Designing a nanobody against a Mucilaginibacter lipoprotein

The starting design was a 116-residue nanobody set against a lipoprotein from Mucilaginibacter, possibly just one domain of it. All structures and binding outcomes described here came from a prediction model rather than from measurement. Residues are numbered sequentially along each chain, not by an antibody scheme.

Target: MKTTLKPNTLFTALLVALSFAVASCKKDKNAKEAEGIIMNTGTPAADGCGWLIQMNNVMYSPDNLPASFMQDSMQVKVTYNTLTTRFSCGMIAGNGFPQIHLTNIRKK

Starting nanobody: QVQLVESGGGLVRTGGSLRLSCAASGSVFSIFLAKWYRQAPGLQREWIATIVGSSVKTYASSVEGRFTGSRENEETVYLYLNNLEPEDTAVYYCEVFNKYTQQFYWGQGTQVTVSS

Co-folded model of the target and the binder:
Amino acid sequence: MKTTLKPNTLFTALLVALSFAVASCKKDKNAKEAEGIIMNTGTPAADGCGWLIQMNNVMYSPDNLPASFMQDSMQVKVTYNTLTTRFSCGMIAGNGFPQIHLTNIRKK
Amino acid sequence: QVQLVESGGGLVRTGGSLRLSCAASGSVFSIFLAKWYRQAPGLQREWIATIVGSSVKTYASSVEGRFTGSRENEETVYLYLNNLEPEDTAVYYCEVFNKYTQQFYWGQGTQVTVSS
């Protein structure tokens, strides 16, 4: 059987491309991009935890949400860095919410 | 072992009312936040209401004034649907955030059908 079409080369290139896509989905120290939903959880006096962003299955506390994005359930696209700090509020048990710092945010 | 169940849907005539419930079960479950969505056939899922704690409730403009959310206890929330119209026909879902696991959970949905 002759492999003059070099199908392994094409499949290798596809596998490398898939590997890059998988690697780029892993969280590390680089800035990340995601779609999110802005959440107004209310003030602590109303048993809330302020403004949060739901991204996938997790709720994050941004340290710099601009006032123009303070609208409950607004769908956004964000670029952000994860912080090592967590935001604690009275209604949440444990360590609180993971914090993020926004480097870009726009309406979806 | 967390289970989230919506109930209270059904067939109702235009102008009618329903109460949907969303109940979580599990030994360590407390709803911090609940969201109600609906999905009509062939359409994208639409957010309609958010309930946080006992006091913060936010609605989509399409249902504001007609739908009211409330919290029964740490494991159950309601959505009261009033003055129903045929365009409210959809499967209604709740999504809840459990403050102990810090994860979102979805139910299977409950069908609401509004006839003219």
């Amino acid at each position: 059987m002759k492999t003059t079409l070099k199908p392994n080369t094409l499949f290798t290139a596809l596998l490398v491309a898939l590997s890059f896509a998988v690697a780029s989905c892993k969280k590390d120290k680089n800035a990340k991009e995601a779609e999110g939903i802005i959440m107004n959880t209310g003030t602590p006096a109303a048993d809330g935890c302020g403004w949060l962003i739901q991204m996938n299955n997790v709720m994050y506390s941004p340290d710099n949400l601009p006032a123009s994005f303070m609208q409950d359930s607004m769908q956004v696209k964000v670029t952000y860095n994860t912080l090592t700090t967590r935001f604690s509020c009275g209604m949440i048990a444990g360590n609180g919410f993971p914090q993020i710092h926004l480097t870009n945010i726009r309406k979806k | 072992q967390v289970q989230l169940v919506e109930s209270g849907g059904g067939l109702v005539r235009t102008g009618g009312s329903l109460r949907l419930s969303c109940a979580a079960s599990g030994s360590v479950f407390s709803i911090f936040l609940a969201k109600w969505y609906r999905q009509a056939p062939g359409l994208q899922r639409e957010w309609i209401a958010t309930i946080v704690g006992s006091s913060v409730k936010t609605y989509a403009s399409s249902v504001e004034g007609r739908f009211t959310g409330s919290r029964e206890n740490e494991e159950t929330v309601y959505l009261y649907l009033n003055n129903l119209e045929p365009e409210d026909t959809a499967v209604y879902y709740c999504e809840v955030f459990n403050k102990y696991t810090q994860q979102f959970y979805w139910g299977q949905g409950t069908q609401v059908t509004v006839s003219s």

The binder sat across several target strands and neighbouring loops. In its CDR1, F32 lay against target T41, C49, M59, M91 and I92, while L33 and K35 rested on target M39. CDR2 reached target T41, A46 and D72. In CDR3, binder F97 met target M59 and the target's own F97, and binder F104 covered target Q54, N57 and M59. Binder K35 and E95 both hydrogen-bonded to target Q54. Each step was compared with the baseline, the best design up to that point.

The first step, V to L at position 56 in CDR2, was predicted to leave binding about the same. Valine had only grazed the target, whereas the longer leucine settled against target N40 and T41. Binder S55 lost its hydrogen bond to the target A46 backbone, perhaps cancelling the gain. The baseline stayed.

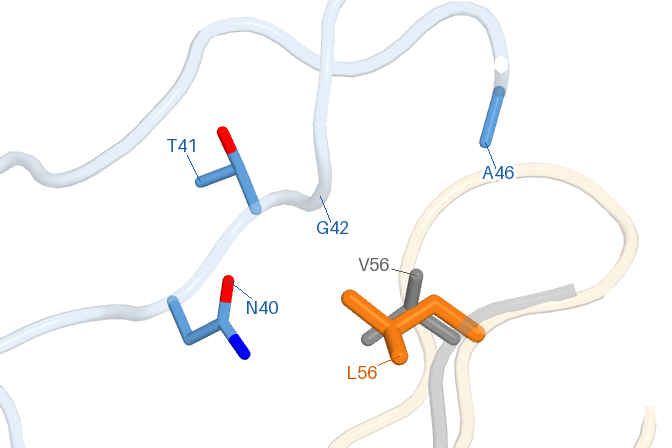
V to L at position 56 near target N40, T41, G42 and A46, with the old side chain gray, the new one orange and target residues blue. Throughout, dashed lines are the polar contacts of just the one model drawn; the discussion ignores those that don't recur across predictions.

Changing T to E at position 50, S to D at 54 and T to V at 58, all in CDR2, was predicted to impair binding severely. No reliable pose emerged, and the changes were dropped. The new acids replaced residues near target D72 and D47, inviting repulsion, and valine could not keep threonine's hydrogen bond to D72. Their separate effects remained unknown.

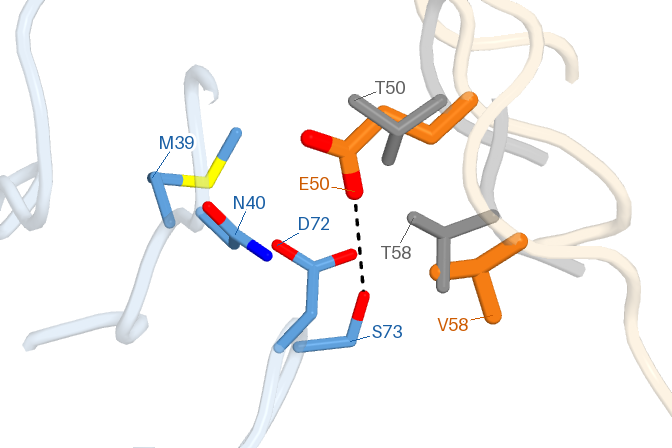
T to E at position 50 and T to V at 58, with target M39, N40, D72 and S73.

With T to D at position 50 alone, predicted binding was essentially unchanged. The aspartate put a like charge near target D72, binder T58 lost its hydrogen bond to that residue, and binder F32 slipped off target M59. These contacts did not explain the neutral result, but an acid here was evidently tolerable. It was not kept.

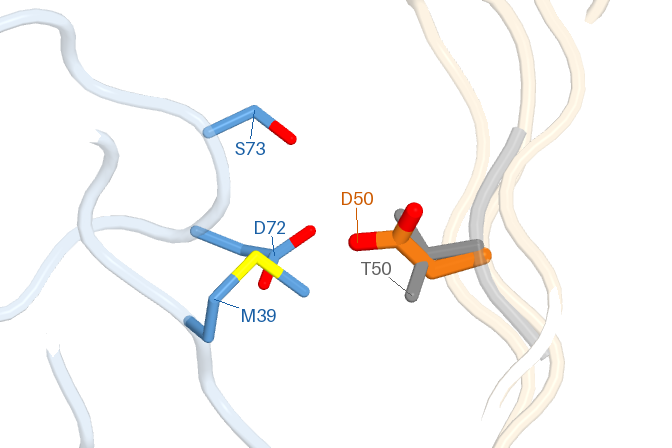
T to D at position 50, with target M39, D72 and S73.

F to Y at position 97 in CDR3 was predicted to improve binding. Tyrosine retained the ring's contacts with target M59 and F97 and also reached target I92. Elsewhere, binder Q102 gained a hydrogen bond to target R86, and binder F104 paired backbone to backbone with target N57. The slightly longer aromatic probably fitted this nonpolar patch better, and Y97 entered the baseline.

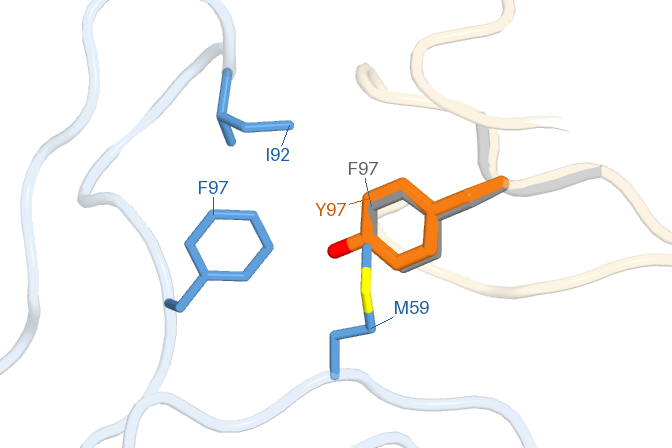
F to Y at binder position 97, with target M59, I92 and F97.

The next step combined V to K at position 52, G to R at 53 and K to R at 99, and was predicted to improve binding. In CDR2, K52 traded valine's contact with target T41 for a salt bridge to D72 and a hydrogen bond to the N40 backbone. R53 lay against target D47 and M91, where glycine had only brushed D47. In CDR3, R99 kept lysine's contact with target I92, added M91, and hydrogen-bonded to the backbones of M91 and A93. Positive charge plausibly suited the nearby target acids, although no single change could be credited. All three were carried forward.

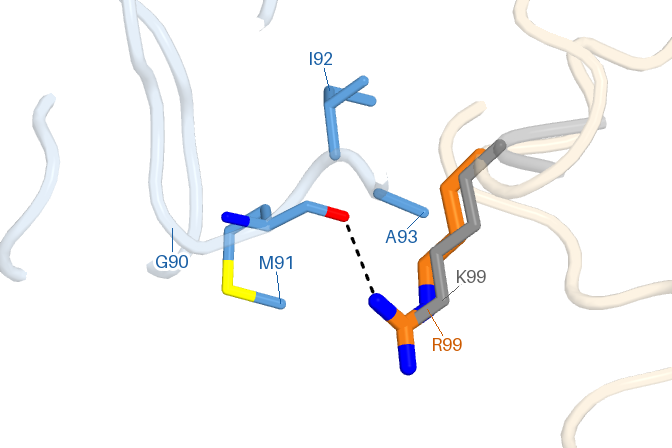
K to R at position 99, with target G90, M91, I92 and A93.

Together, F to V at position 32, L to G at 33 and R to Y at 99 were predicted to impair binding greatly. The model could not place this variant with confidence, and it was discarded. The smaller CDR1 residues probably left gaps over target M39 and the patch around M59, M91 and I92, while tyrosine lacked arginine's flexible reach toward the M91 backbone.

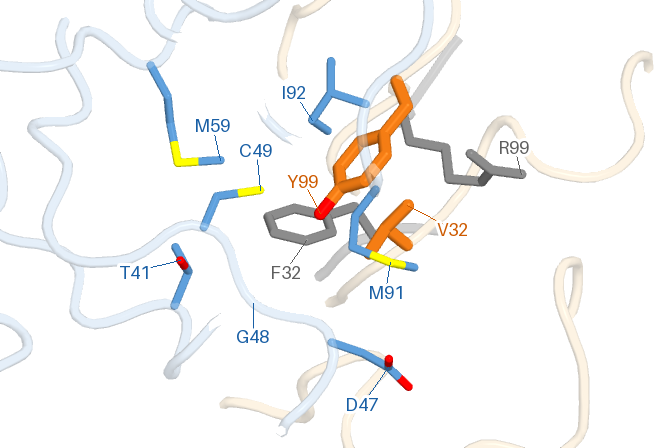
F to V at position 32 and R to Y at 99, laid onto the earlier design's pose, with target T41, D47, G48, C49, M59, M91 and I92.

A large predicted impairment of binding followed F to I at position 104 in CDR3. Phenylalanine had spread across target Q54, N57 and M59, whereas isoleucine gave no dependable pose. Since both are hydrophobic, the flat ring's shape probably mattered. F104 stayed.

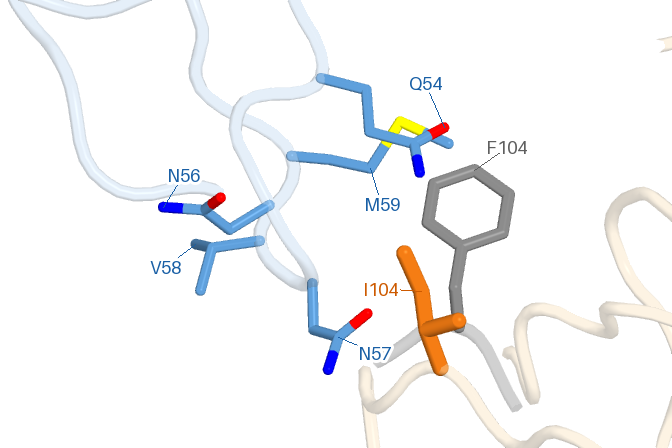
F to I at position 104, with target Q54, N56, N57, V58 and M59.

L to R at position 33 was predicted to impair binding badly. Leucine had made a nonpolar contact with target M39, and with arginine the pose became uncertain. A long, charged side chain was probably hard to accommodate against methionine, and leucine was retained.

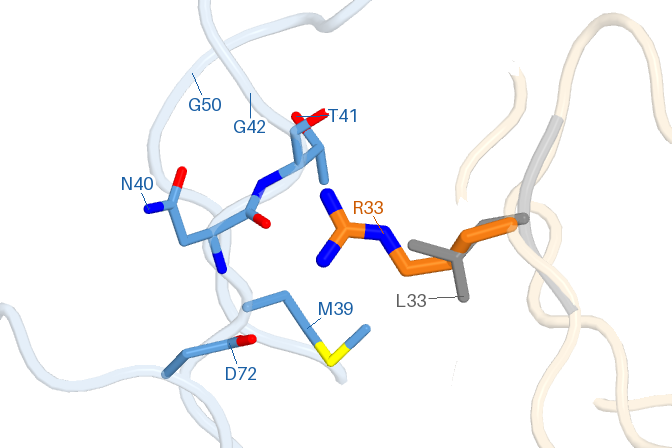
L to R at position 33, laid onto the earlier design's pose, with target M39, N40, T41, G42, G50 and D72.

When F became Q at position 104, binding was predicted to be heavily impaired, and the change was set aside. No trustworthy pose remained. Glutamine might have hydrogen-bonded to target Q54 or N57, but apparently could not replace the ring's broad contact with them and M59.

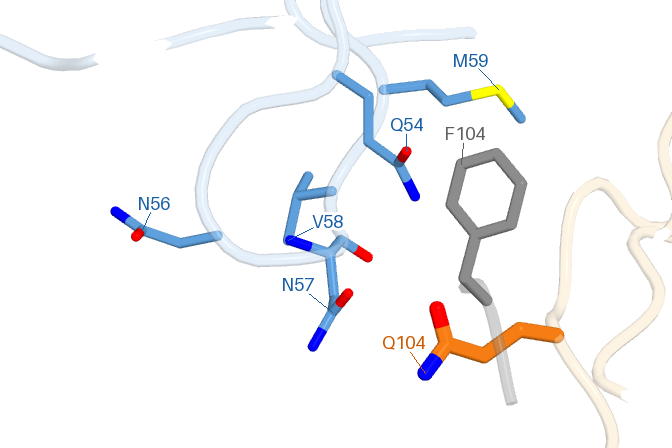
F to Q at position 104, with target Q54, N56, N57, V58 and M59.

For Y to V at position 97, the model predicted a severe impairment of binding and found no convincing pose. Valine was probably too short to span target M59, I92 and F97 as tyrosine had. The baseline kept Y97.

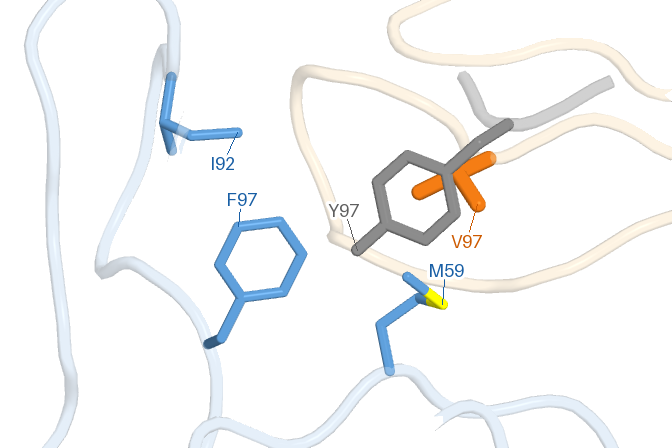
Y to V at binder position 97, with target M59, I92 and F97.

L to E at position 33, R to Y at 53 and T to S at 58 were jointly predicted to impair binding sharply. With no reliable pose, the cause could only be inferred. Glutamate put a charge where leucine had met target M39, and tyrosine removed one beside target D47, while binder T58 by now only skimmed target D72. None was adopted.

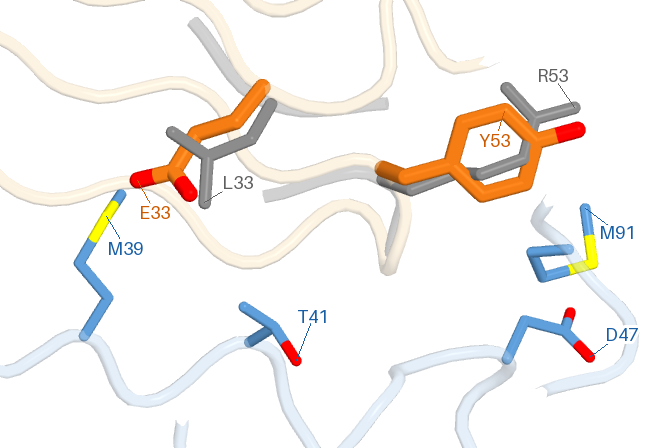
R to Y at position 53 and L to E at 33, with target M39, T41, D47 and M91.

F to H at position 32 was predicted to impair binding greatly. Histidine held target M91 and I92 and hydrogen-bonded to the D47 backbone, but lost phenylalanine's contacts with T41, G48, C49 and M59. Binder Y97 also left target F97, and binder R99 lost its hydrogen bonds to target M91 and A93, though binder Q102 gained one to target G96. New polar bonds apparently could not repay the lost packing, so F32 stayed.

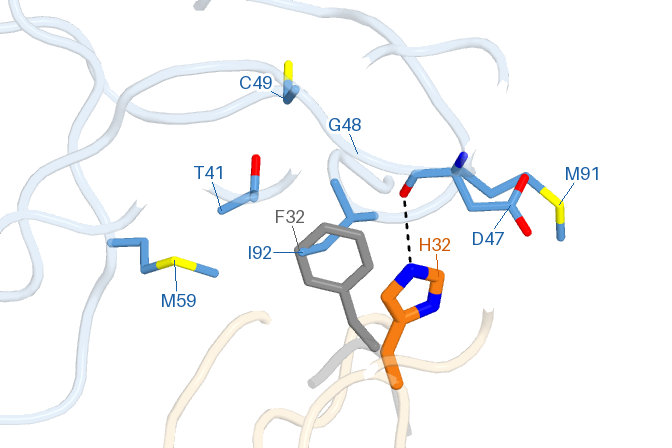
F to H at position 32, with target T41, D47, G48, C49, M59, M91 and I92.

Changing Q to L at position 102 in CDR3 was predicted to improve binding. Leucine kept the contact with target I92 but gave up glutamine's hydrogen bond to the A93 backbone, and binder Y97 no longer touched I92. The contacts alone did not explain the gain, though a nonpolar side chain may have suited isoleucine better. L102 joined the baseline.

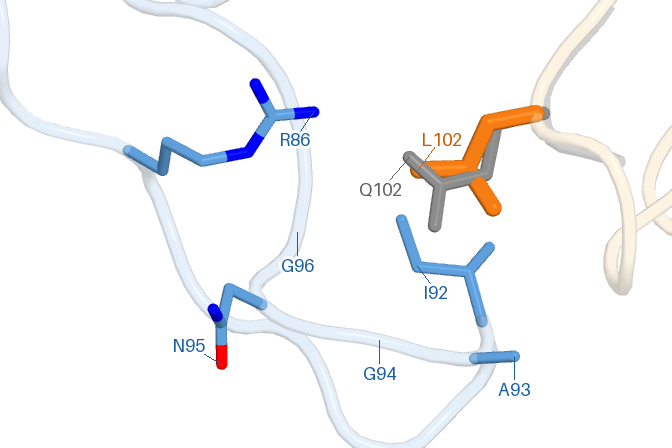
Q to L at position 102, with target R86, I92, A93, G94, N95 and G96.

On this baseline, F to H at position 32 was again predicted to impair binding severely. Histidine reached only target M91 and I92, and this time no losses appeared elsewhere. That pointed to the smaller, more polar ring itself as the problem, and it was rejected.

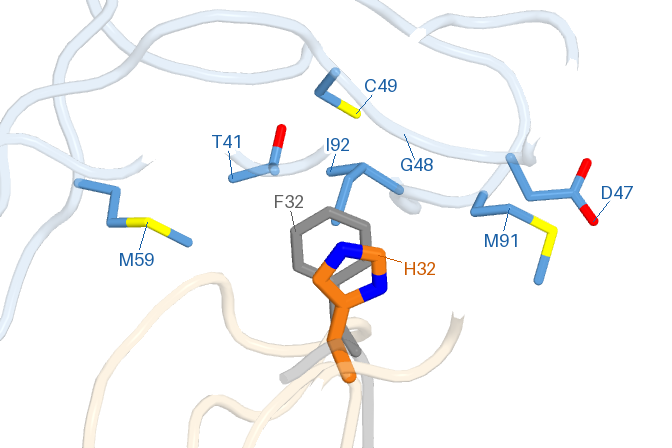
F to H at position 32, with target T41, D47, G48, C49, M59, M91 and I92.

F to S at position 104 brought a large predicted impairment of binding and left the pose unresolved. Serine was probably far too small to cover target Q54, N57 and M59. Like isoleucine and glutamine, it lacked the ring, and F104 remained.

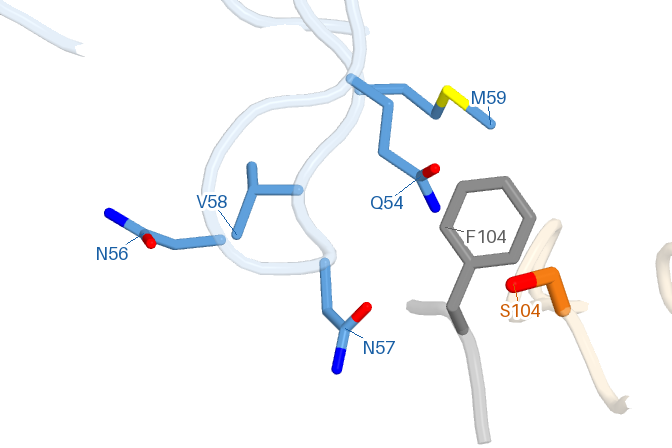
F to S at position 104, with target Q54, N56, N57, V58 and M59.

K to H at position 35 in CDR1 was predicted to impair binding. Histidine preserved lysine's contact with target M39 and its hydrogen bond to Q54, and binder S54 and F104 gained contacts with target T41 and V58, respectively. However, binder L33 came off target M39 and binder F32 off target G48. The stiffer ring may have disturbed its neighbours, and lysine was kept.

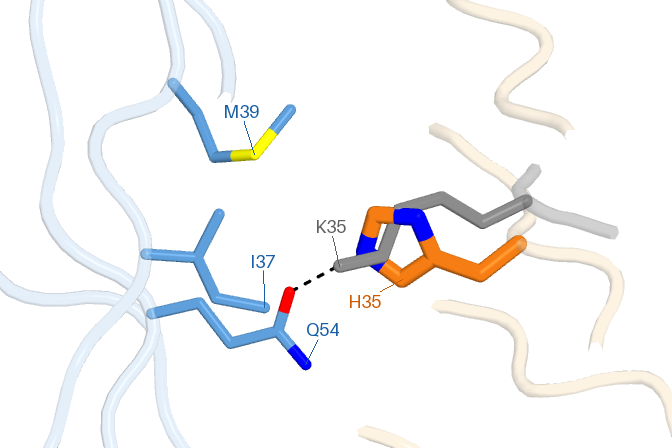
K to H at position 35, with target I37, M39 and Q54.

Combining L to P at position 33, K to A at 35 and T to F at 58 was predicted to impair binding greatly. No credible pose was found, and the baseline stood. Proline may have distorted CDR1 at target M39, alanine could not hydrogen-bond to target Q54, and phenylalanine added bulk near target D72. Any of these could have contributed.

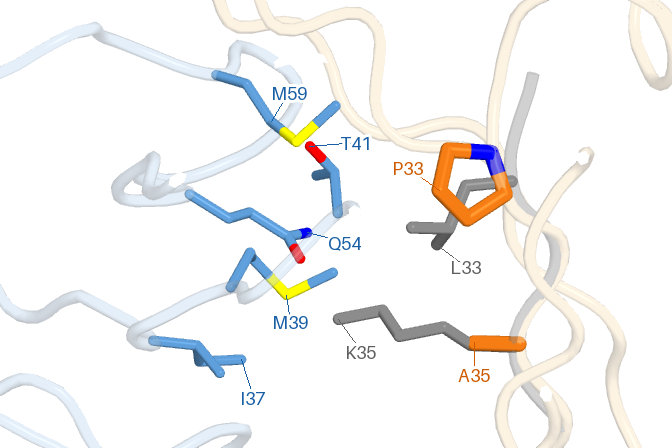
K to A at position 35 and L to P at 33, laid onto the earlier design's pose, with target I37, M39, T41, Q54 and M59.

The best design overall carried K52, R53, Y97, R99 and L102. It had a confidently modelled interface and was predicted to bind far better than the start.

Final nanobody: QVQLVESGGGLVRTGGSLRLSCAASGSVFSIFLAKWYRQAPGLQREWIATIKRSSVKTYASSVEGRFTGSRENEETVYLYLNNLEPEDTAVYYCEVYNRYTLQFYWGQGTQVTVSS

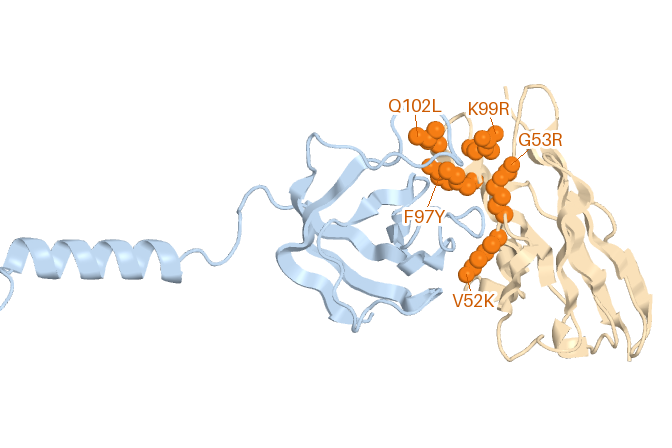
The whole final complex, with the target pale blue, the binder pale orange and side chains that differ from the start as orange spheres.

For this target, the predictions favored aromatic side chains around its M59: phenylalanine at binder positions 32 and 104, and tyrosine at 97. They favored binder L33 and K35 over target M39, with K35 and E95 hydrogen-bonding to target Q54, and leucine at binder position 102 against target I92. Binder K52, R53 and R99 were favored as a group, with K52 pairing with target D72 and R99 holding the target loop from M91 to A93. The changes to avoid were smaller or nonaromatic residues at binder positions 32, 97 and 104, arginine in place of L33, and histidine in place of K35.